# Edits to an antibody Fv against Listeria PTS sugar transporter subunit IIA

Target, PTS sugar transporter subunit IIA from Listeria (residues unprefixed): MRDLLIVTHGKFGEELIKSAAMIIGENESIHAISLMPEEGPTDLQQKIEQLIDQKPTLKDAIVMADLLGGTPCNVLLRMMDDHPNWAVYSGVNLPMILSFVNQQFLESEEDRIMADGKEGIVDIRVLKTSLLMDEDE

Starting Fv (heavy chain H: and light chain L:, each numbered sequentially): VH: QVQLVQSGAEVKKPGASVKVSCKASGYNFTRFFIHWVRQAPGQGLEWMGWINPNSGDTNFAQIFQGRVTLTRDTSISTAYMDLNRLKSDDTAVYYCARSLLVPVGGGAGSMAVWGAGTTVTVSS VL: DIQMTQSPSSLSASVGDRVTITCQASQDIRKHLNWYQQQPGKAPKLLIYDASRRETGVPSRFSGSGSGTDFTFTISSLQPEDIGTYYCQQYYYLGTFGGGTKLEIK

The two are predicted to dock like this:
């Protein structure tokens, strides 16, 4: 069972974890590292390495960054050479975190994080219109 | 080991309310959603709604919005379904069921563990 | 709500027969579909989730397939204990059940 590491500009990842906890309760397997405004790539990498030293299970983590092409994602891309067992995603959202939690209850090794993340983004106007048409029919 | 034990049968008159309980045991009550499903005599299954016992969040089928209230008491691992303004066509067996997974996209999820059902009869 | 059309509404088959039940959704529900069995006088039992995944302890003669709007449930070789009513249920948004298929042994 792998842990989740979320790496973002600012405290976005920390707040995502708090929001997820309101839905699914606290989860000790979910961690966040923040790039603060005055920090650079080297600072971020050191923070990630320090956390891995404290929690060796993160050597085989699922990793989620906020923005493709941003510093968090670029640092993770460089660190992947030393962490070949990482699964790394960008564009973190709440459905992706919930998808991670559900993997703990499945016997399958199928990774649904990307699919669940995309499927969790819905144009509510379209959904509402579709539901009203079904009721009229 | 995992069990959902429901309260006993109820007989009600039209216009009244009913409260059905569902006591969970053998697992961490707050980790899994509780669903409510009913079945009128000779009819199919009808999903009513779910509650997240951790947050208290609820969701309902549109037909039940405004008439059903779902609550829980985490201190006794118990979920409740209240249905008001009862009509004769609310006569049914009411089931509680525990989810297999946490819903990701607003869906009800799969219902892995079921209670034995509570018969509610509404007659004038 | 998303409508689920299940067919047939009833069927009669012999032990050993292959049984097929279908469900159609009113819109694309991906693979978010469950199959349940309900034997007379009992609560429903989850057989298949995520369209094709068997729940723990479910015999291999039960299978499911499909995605989008069209789904199929199959019993490869009918057994006497398979009598009951079978329901599909979508869980893409809220949780609509199909009308059910009553299965009888000839």
């Amino acid at each position: 069972m792998r842990d989740l590491l979320i790496v973002t500009h600012g405290k976005f990842g920390e707040e995502l974890i708090k929001s997820a906890a309101m839905i699914i309760g606290e989860n000790e397997s979910i961690h966040a590292i923040s790039l603060m405004p005055e920090e650079g790539p080297t600072d971020l990498q050191q923070k990630i390495e320090q956390l891995i030293d404290q929690k060796p299970t993160l050597k085989d983590a699922i990793v989620m960054a906020d923005l493709l092409g941003g510093t968090p994602c670029n640092v993770l891309l460089r660190m992947m050479d030393d962490h070949p067992n990482w699964a790394v995603y960008s564009g973190v959202n709440l459905p992706m975190i919930l998808s991670f939690v559900n993997q703990q209850f499945l016997e399958s090794e199928e990774d649904r994080i990307m699919a669940d993340g995309k499927e969790g983004i819905v144009d509510i106007r379209v959904l509402k219109t579709s539901l009203l048409m079904d009721e009229d029919e | 080991q995992v069990q959902l034990v429901q309260s006993g049968a109820e007989v009600k008159k039209p216009g009244a309310s009913v409260k059905v309980s569902c006591k969970a045991s053998g697992y961490n009550f707050t980790r899994f959603f509780i669903h409510w499903v009913r079945q009128a005599p000779g009819q199919g299954l009808e999903w009513m709604g779910w509650i997240n016992p951790n947050s208290g969040d609820t969701n309902f089928a549109q037909i039940f919005q405004g008439r059903v209230t779902l609550t829980r008491d985490t201190s006794i691992s118990t979920a409740y379904m209240d249905l008001n303004r009862l009509k004769s066509d609310d006569t049914a067996v009411y089931y509680c069921a525990r989810s297999l997974l946490v819903p990701v996209g607003g869906g009800a999820g799969s219902m892995a563990v079921w209670g034995a059902g509570t018969t509610v009869t509404v007659s004038s | 709500d998303i409508q689920m059309t299940q067919s047939p509404s009833s069927l009669s088959a012999s032990v050993g027969d292959r049984v097929t039940i279908t469900c159609q959704a009113s819109q694309d529900i991906r693979k978010h579909l469950n199959w349940y069995q309900q034997q007379p006088g009992k609560a429903p039992k989850l057989l298949i989730y995520d369209a094709s995944r068997r729940e723990t302890g479910v015999p291999s003669r039960f299978s499911g397939s499909g995605s989008g709007t069209d789904f199929t449930f199959t019993i490869s070789s009918l057994q006497p204990e398979d009598i009951g009513t079978y329901y599909c249920q979508q869980y893409y948004y809220l949780g609509t059940f199909g009308g059910g298929t009553k299965l009888e042994i000839k």

All structures and outcomes described here were computed, and none was measured in an experiment.

## Trial 1: L:Arg53Thr, L:Arg54Leu, L:Tyr93Phe

With L:Arg53Thr, L:Arg54Leu and L:Tyr93Phe, the Fv was predicted to bind about as well as the starting design, which remained the parent (the best design so far). In CDR-L2, threonine gave up a salt bridge to target Glu110 but also removed a positive charge near Arg112, effects that may have cancelled. Neither residue at L:54 made steady contact. In CDR-L3, phenylalanine lay against Leu127 and Leu131 as tyrosine had, suggesting that the hydroxyl was dispensable.

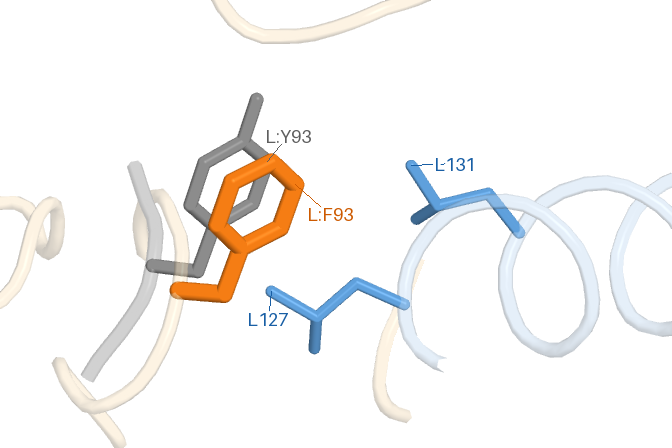
L:Tyr93Phe beside Leu127 and Leu131, with the old side chain gray, the new one orange and target residues blue. Dashes in these pictures mark polar contacts in a single prediction; only those that persist from model to model count as bonds in the text.

## Trial 2: H:Arg31Trp, H:Phe32Tyr

The CDR-H1 edits H:Arg31Trp and H:Phe32Tyr gave a variant predicted to bind worse. In the parent, H:Phe32 rested against Phe105, while H:Arg31 only brushed Ile24, Gln104 and Phe105. The variant could not be placed reliably, so crowding by the larger side chains is only a possible explanation.

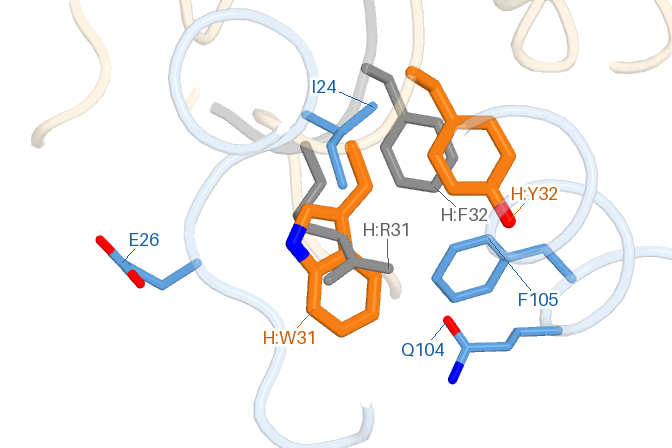
H:Arg31Trp and H:Phe32Tyr with target Ile24, Glu26, Gln104 and Phe105.

## Trial 3: H:Asn54Ser, H:Leu101Val, H:Pro103Thr

A variant carrying H:Asn54Ser, H:Leu101Val and H:Pro103Thr was predicted to bind worse. In CDR-H2, H:Asn54 had hydrogen-bonded to the backbone of Ala21 and Met22, a stretch the shorter serine merely grazed. In CDR-H3, valine contacted Ile24 and Leu98 and made a backbone hydrogen bond to Asn102, whereas leucine had packed against Asn102 and Leu106. Threonine met Leu98, Ser99 and Asp116, where proline had hardly reached Leu98. The lost CDR-H2 bonds plausibly outweighed this new packing.

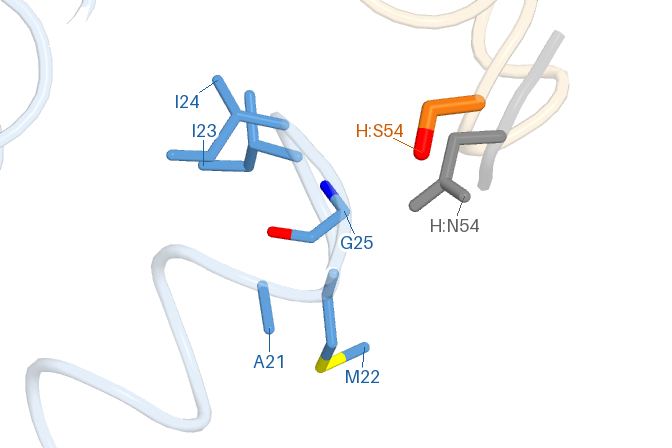
H:Asn54Ser beside the target stretch from Ala21 to Gly25.

## Trial 4: H:Arg31Asn, H:Phe33Ile, H:Leu101Asp

After H:Arg31Asn, H:Phe33Ile and H:Leu101Asp, the Fv was predicted to bind far worse, and no dependable pose emerged. Aspartate put a charge where leucine had covered Asn102 and Leu106, and burying an unpaired carboxylate is usually costly. H:Arg31 had made only glancing contacts and H:Phe33 no steady ones, though the ring may have supported the neighbouring loops.

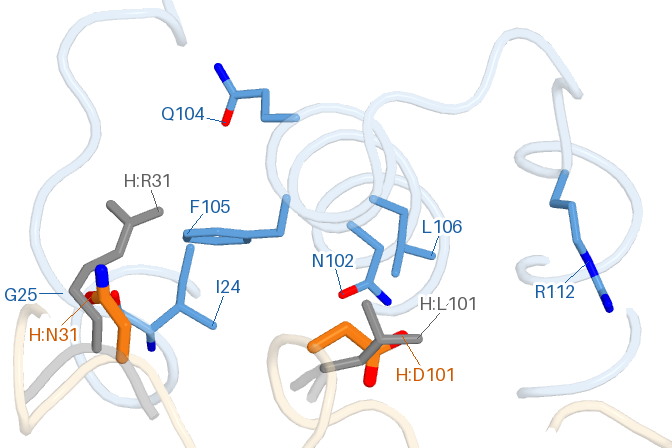
H:Leu101Asp and H:Arg31Asn with target residues including Ile24, Asn102, Phe105 and Leu106.

## Trial 5: H:Asn52Ser, L:Arg30Asp

Pairing H:Asn52Ser with L:Arg30Asp made predicted binding worse. H:Asn52 had hydrogen-bonded to the backbone of Ile23, and L:Arg30 in CDR-L1 had just reached Glu119. Serine may have been too short for that bond, and aspartate may have repelled the glutamate, but the pose was too uncertain to confirm either idea.

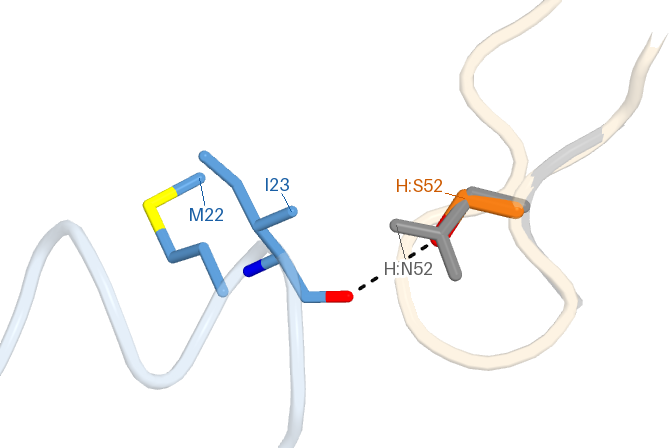
H:Asn52Ser next to target Met22 and Ile23.

## Trial 6: H:Val102Pro, H:Val104Pro, L:Tyr93Gln

The combination of H:Val102Pro, H:Val104Pro and L:Tyr93Gln was predicted to bind far worse and yielded no trustworthy pose. In the parent, H:Val102 packed against Ile24 and bonded through its backbone to Asn102, while H:Val104 lay on Pro95 and Asp116. Proline restricts the backbone and lacks an amide hydrogen, so a pair flanking H:Pro103 may have distorted CDR-H3. Polar glutamine also seemed a poor match for Leu127 and Leu131.

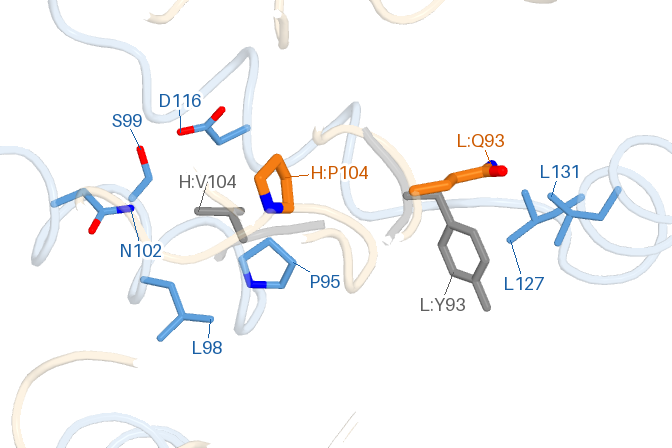
H:Val104Pro and L:Tyr93Gln, laid onto the parent's pose, with target residues including Pro95, Asp116, Leu127 and Leu131.

## Trial 7: H:Leu100Tyr, L:Tyr92Trp, L:Tyr93Asn

With H:Leu100Tyr, L:Tyr92Trp and L:Tyr93Asn, the design was predicted to bind worse. H:Leu100 had only skimmed Phe105, as L:Tyr92 had Val122, and both became bulkier. Asparagine removed the ring that had covered Leu127 and Leu131. Losing that hydrophobic cover could have hurt, although the modelled complex was too doubtful to show it.

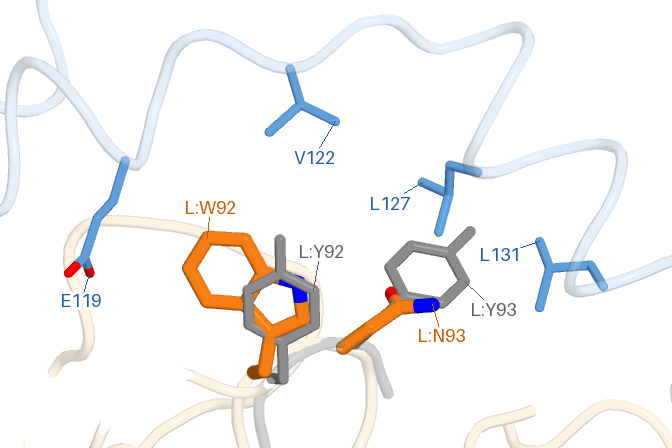
L:Tyr93Asn and L:Tyr92Trp with target Glu119, Val122, Leu127 and Leu131.

## Trial 8: H:Val102Pro, L:Tyr93Trp

H:Val102Pro and L:Tyr93Trp left predicted binding essentially unchanged, and the parent was kept. Tryptophan preserved the packing against Leu127 and Leu131. Proline lost valine's contacts with Ile24 and Asn102, and its neighbours changed partners: H:Leu101 left Asn102 and Leu106 for Ile24, H:Leu100 gained Phe105 and Leu106, and H:Val104 lost Pro95. This reshuffling may have compensated, so H:Val102Pro alone probably did not explain trial 6.

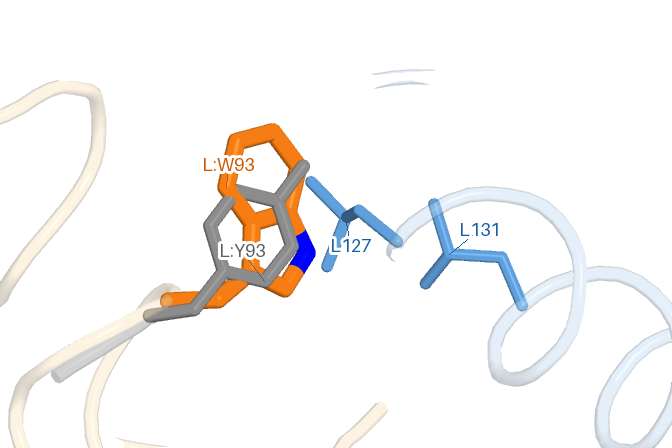
L:Tyr93Trp beside target Leu127 and Leu131.

## Trial 9: H:Phe32Val, H:Asn52Trp

The variant with H:Phe32Val and H:Asn52Trp was predicted to bind worse. Valine offered less reach toward Phe105, and tryptophan put a bulky ring in place of the small amide bonded to the Ile23 backbone. Either could have been harmful; the variant's placement was unresolved.

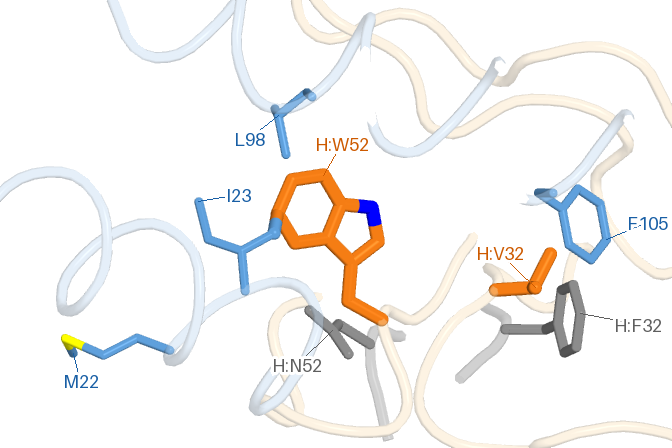
H:Asn52Trp and H:Phe32Val with target Met22, Ile23, Leu98 and Phe105.

## Trial 10: H:Val102Ile, L:His32Tyr, L:Arg53Lys

Carrying H:Val102Ile, L:His32Tyr and L:Arg53Lys, the Fv was predicted to bind much like the parent, which stayed in place. Lysine kept both the salt bridge to Glu110 and the like charge near Arg112. Tyrosine lost histidine's hydrogen bond to Glu119, and isoleucine only grazed Asn102. Elsewhere, H:Leu101 traded its packing for a backbone bond to Asn102, H:Val104 left Pro95, H:Leu100 gained Leu106, and H:Arg31 bonded to the Glu26 backbone. Gains and losses apparently balanced.

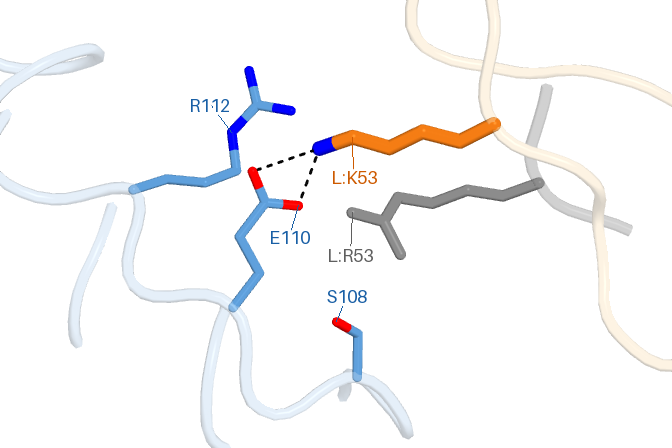
L:Arg53Lys with target Ser108, Glu110 and Arg112.

## Trial 11: H:Ser55Asn, H:Val102Ile, H:Val104Met

H:Ser55Asn, H:Val102Ile and H:Val104Met produced a design that was predicted to bind better and became the parent. Asparagine hydrogen-bonded to the backbone of Met22, a residue serine had scarcely reached. Isoleucine kept the Ile24 packing and the backbone bond to Asn102 while adding Val101. Methionine added Leu98 to the contacts with Pro95 and Asp116.

The longer side chains probably filled this largely hydrophobic surface more fully, which together with the new bond may have outweighed a lost hydrogen bond from L:Ser26 to Asp134. No edit could be credited alone, and the same isoleucine had made little contact in trial 10.

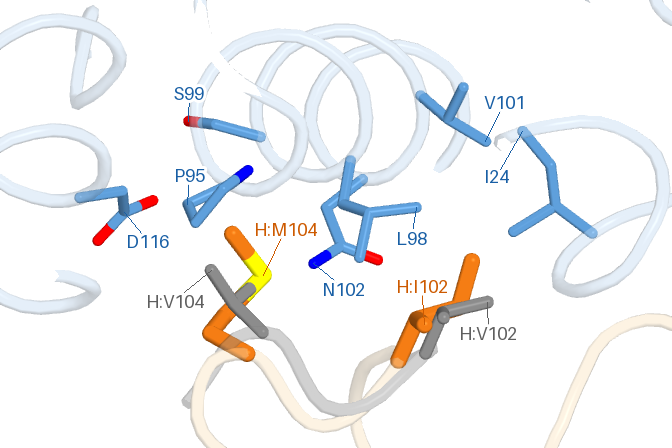
H:Val104Met and H:Val102Ile with target residues including Ile24, Pro95, Leu98, Val101, Asn102 and Asp116.

## Trial 12: H:Phe32Leu, H:Gly106Leu

Once H:Phe32Leu and H:Gly106Leu were added, the Fv was predicted to bind better, and both edits were carried forward. H:Leu32 still lay against Phe105, so that contact did not require a ring. In CDR-H3, glycine had made no steady contact, but H:Leu106 reached target Leu127, which L:Tyr93 relinquished. This leucine-to-leucine packing may have buried more nonpolar surface, though the edits were not tested separately.

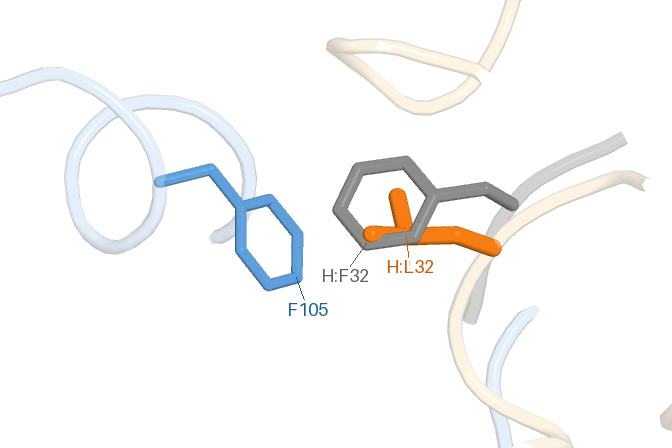
H:Phe32Leu beside target Phe105.

## Trial 13: H:Asn55Phe, L:Arg53Asn, L:Tyr92Leu

The edits H:Asn55Phe, L:Arg53Asn and L:Tyr92Leu gave an Fv predicted to bind worse than the parent. Phenylalanine leaned on Met22 but could not supply the hydrogen bond to its backbone. L:Asn53 lost the salt bridge to Glu110 and the packing against Arg112, and L:Leu92 lost the Leu127 contact that tyrosine made in this parent. Any relief of repulsion near Arg112 seemed too small to make up for these losses.

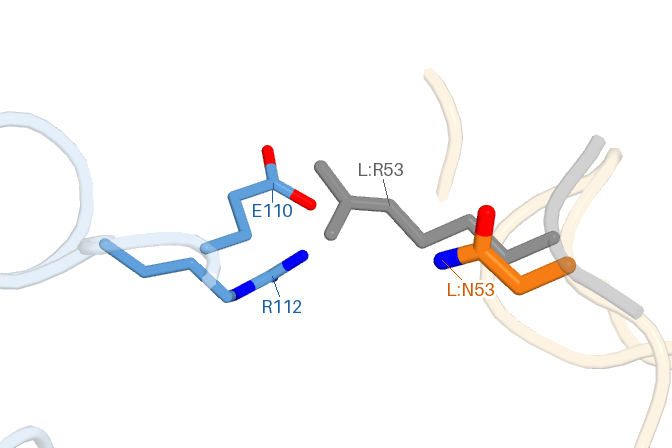
L:Arg53Asn with target Glu110 and Arg112.

## Trial 14: H:Arg31Ser, H:Leu101Val

With H:Arg31Ser and H:Leu101Val, the design was predicted to bind better and replaced the parent. Serine merely brushed Phe105, giving up the hydrogen bonds that arginine by then made to the backbone of Ile24 and Glu26. Valine retained Asn102 and Leu106, and H:Leu100 gained packing against target Leu106. These contacts did not clearly explain the improvement. The same valine had appeared in trial 3, so its value may depend on its surroundings.

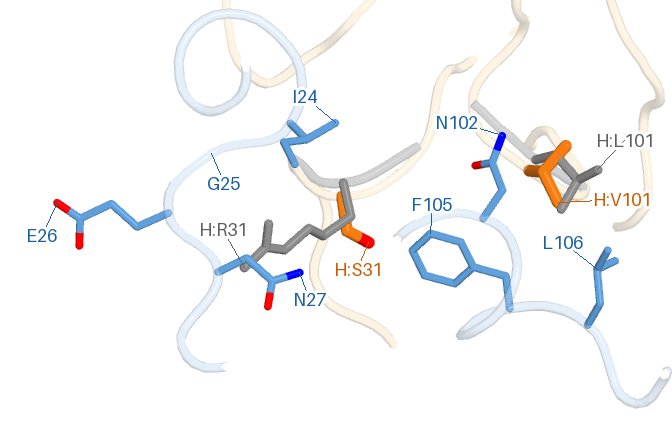
H:Leu101Val and H:Arg31Ser with target residues including Ile24, Glu26, Asn102, Phe105 and Leu106.

## Trial 15: H:Val101Leu, L:Tyr93Pro

Combining H:Val101Leu with L:Tyr93Pro gave a variant that was predicted to bind worse and was not kept. Leucine held valine's partners, and proline contacted Leu127 as well as Leu131. However, the Fv moved on the target: H:Asn54 lost its bonds to the Ala21 and Met22 backbone and L:Tyr49 left Leu106, while L:Gln27 gained a hydrogen bond to Ser130. Because H:Leu101 had been compatible with the lost contacts in earlier parents, proline reshaping CDR-L3 seemed the likelier cause of the shift.

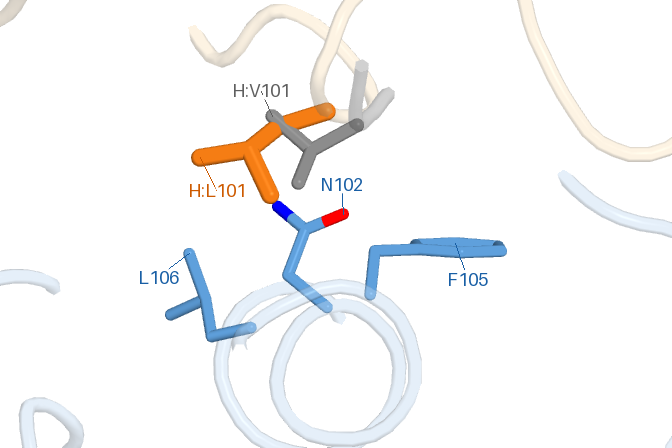
H:Val101Leu with target Asn102, Phe105 and Leu106.

## The resulting design

The best design came from trial 14 and carried H:Arg31Ser, H:Phe32Leu, H:Ser55Asn, H:Leu101Val, H:Val102Ile, H:Val104Met and H:Gly106Leu, with the light chain unchanged. It was predicted to bind far better than the start, and its interface was modelled with confidence.

Final sequence: VH: QVQLVQSGAEVKKPGASVKVSCKASGYNFTSLFIHWVRQAPGQGLEWMGWINPNNGDTNFAQIFQGRVTLTRDTSISTAYMDLNRLKSDDTAVYYCARSLVIPMGLGAGSMAVWGAGTTVTVSS VL: DIQMTQSPSSLSASVGDRVTITCQASQDIRKHLNWYQQQPGKAPKLLIYDASRRETGVPSRFSGSGSGTDFTFTISSLQPEDIGTYYCQQYYYLGTFGGGTKLEIK

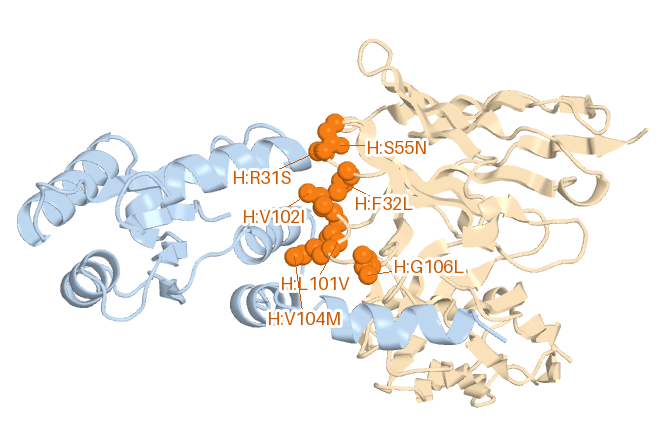
The whole final complex, with the target pale blue, the binder pale orange and side chains that differ from the start as orange spheres.

## What the predictions favored for this target

The predictions favored an aliphatic CDR-H3 on the target's largely nonpolar surface. H:Leu100 and H:Val101 covered target Leu106, and H:Ile102 met Ile24 and Phe105 while its backbone bonded to Asn102. H:Met104 spanned Pro95, Leu98 and Asp116, and H:Leu106 reached Leu127. From CDR-H1, leucine at H:32 sufficed for Phe105. CDR-H2 called for different chemistry, with asparagines at H:52, H:54 and H:55 hydrogen-bonding to the backbone from Ala21 to Ile23.

On the light chain, the favored designs kept an aromatic residue at L:93 against Leu131, L:Tyr49 against target Leu106, and salt bridges from L:Asp50 to Arg112 and from L:Arg53 to Glu110.

Since edits always came in groups, the cautions are inferences. The predictions argued against replacing the CDR-H2 asparagines, putting a charge at H:101, enlarging H:31 and H:32 together, running consecutive prolines through CDR-H3, or placing a polar amide or proline at L:93.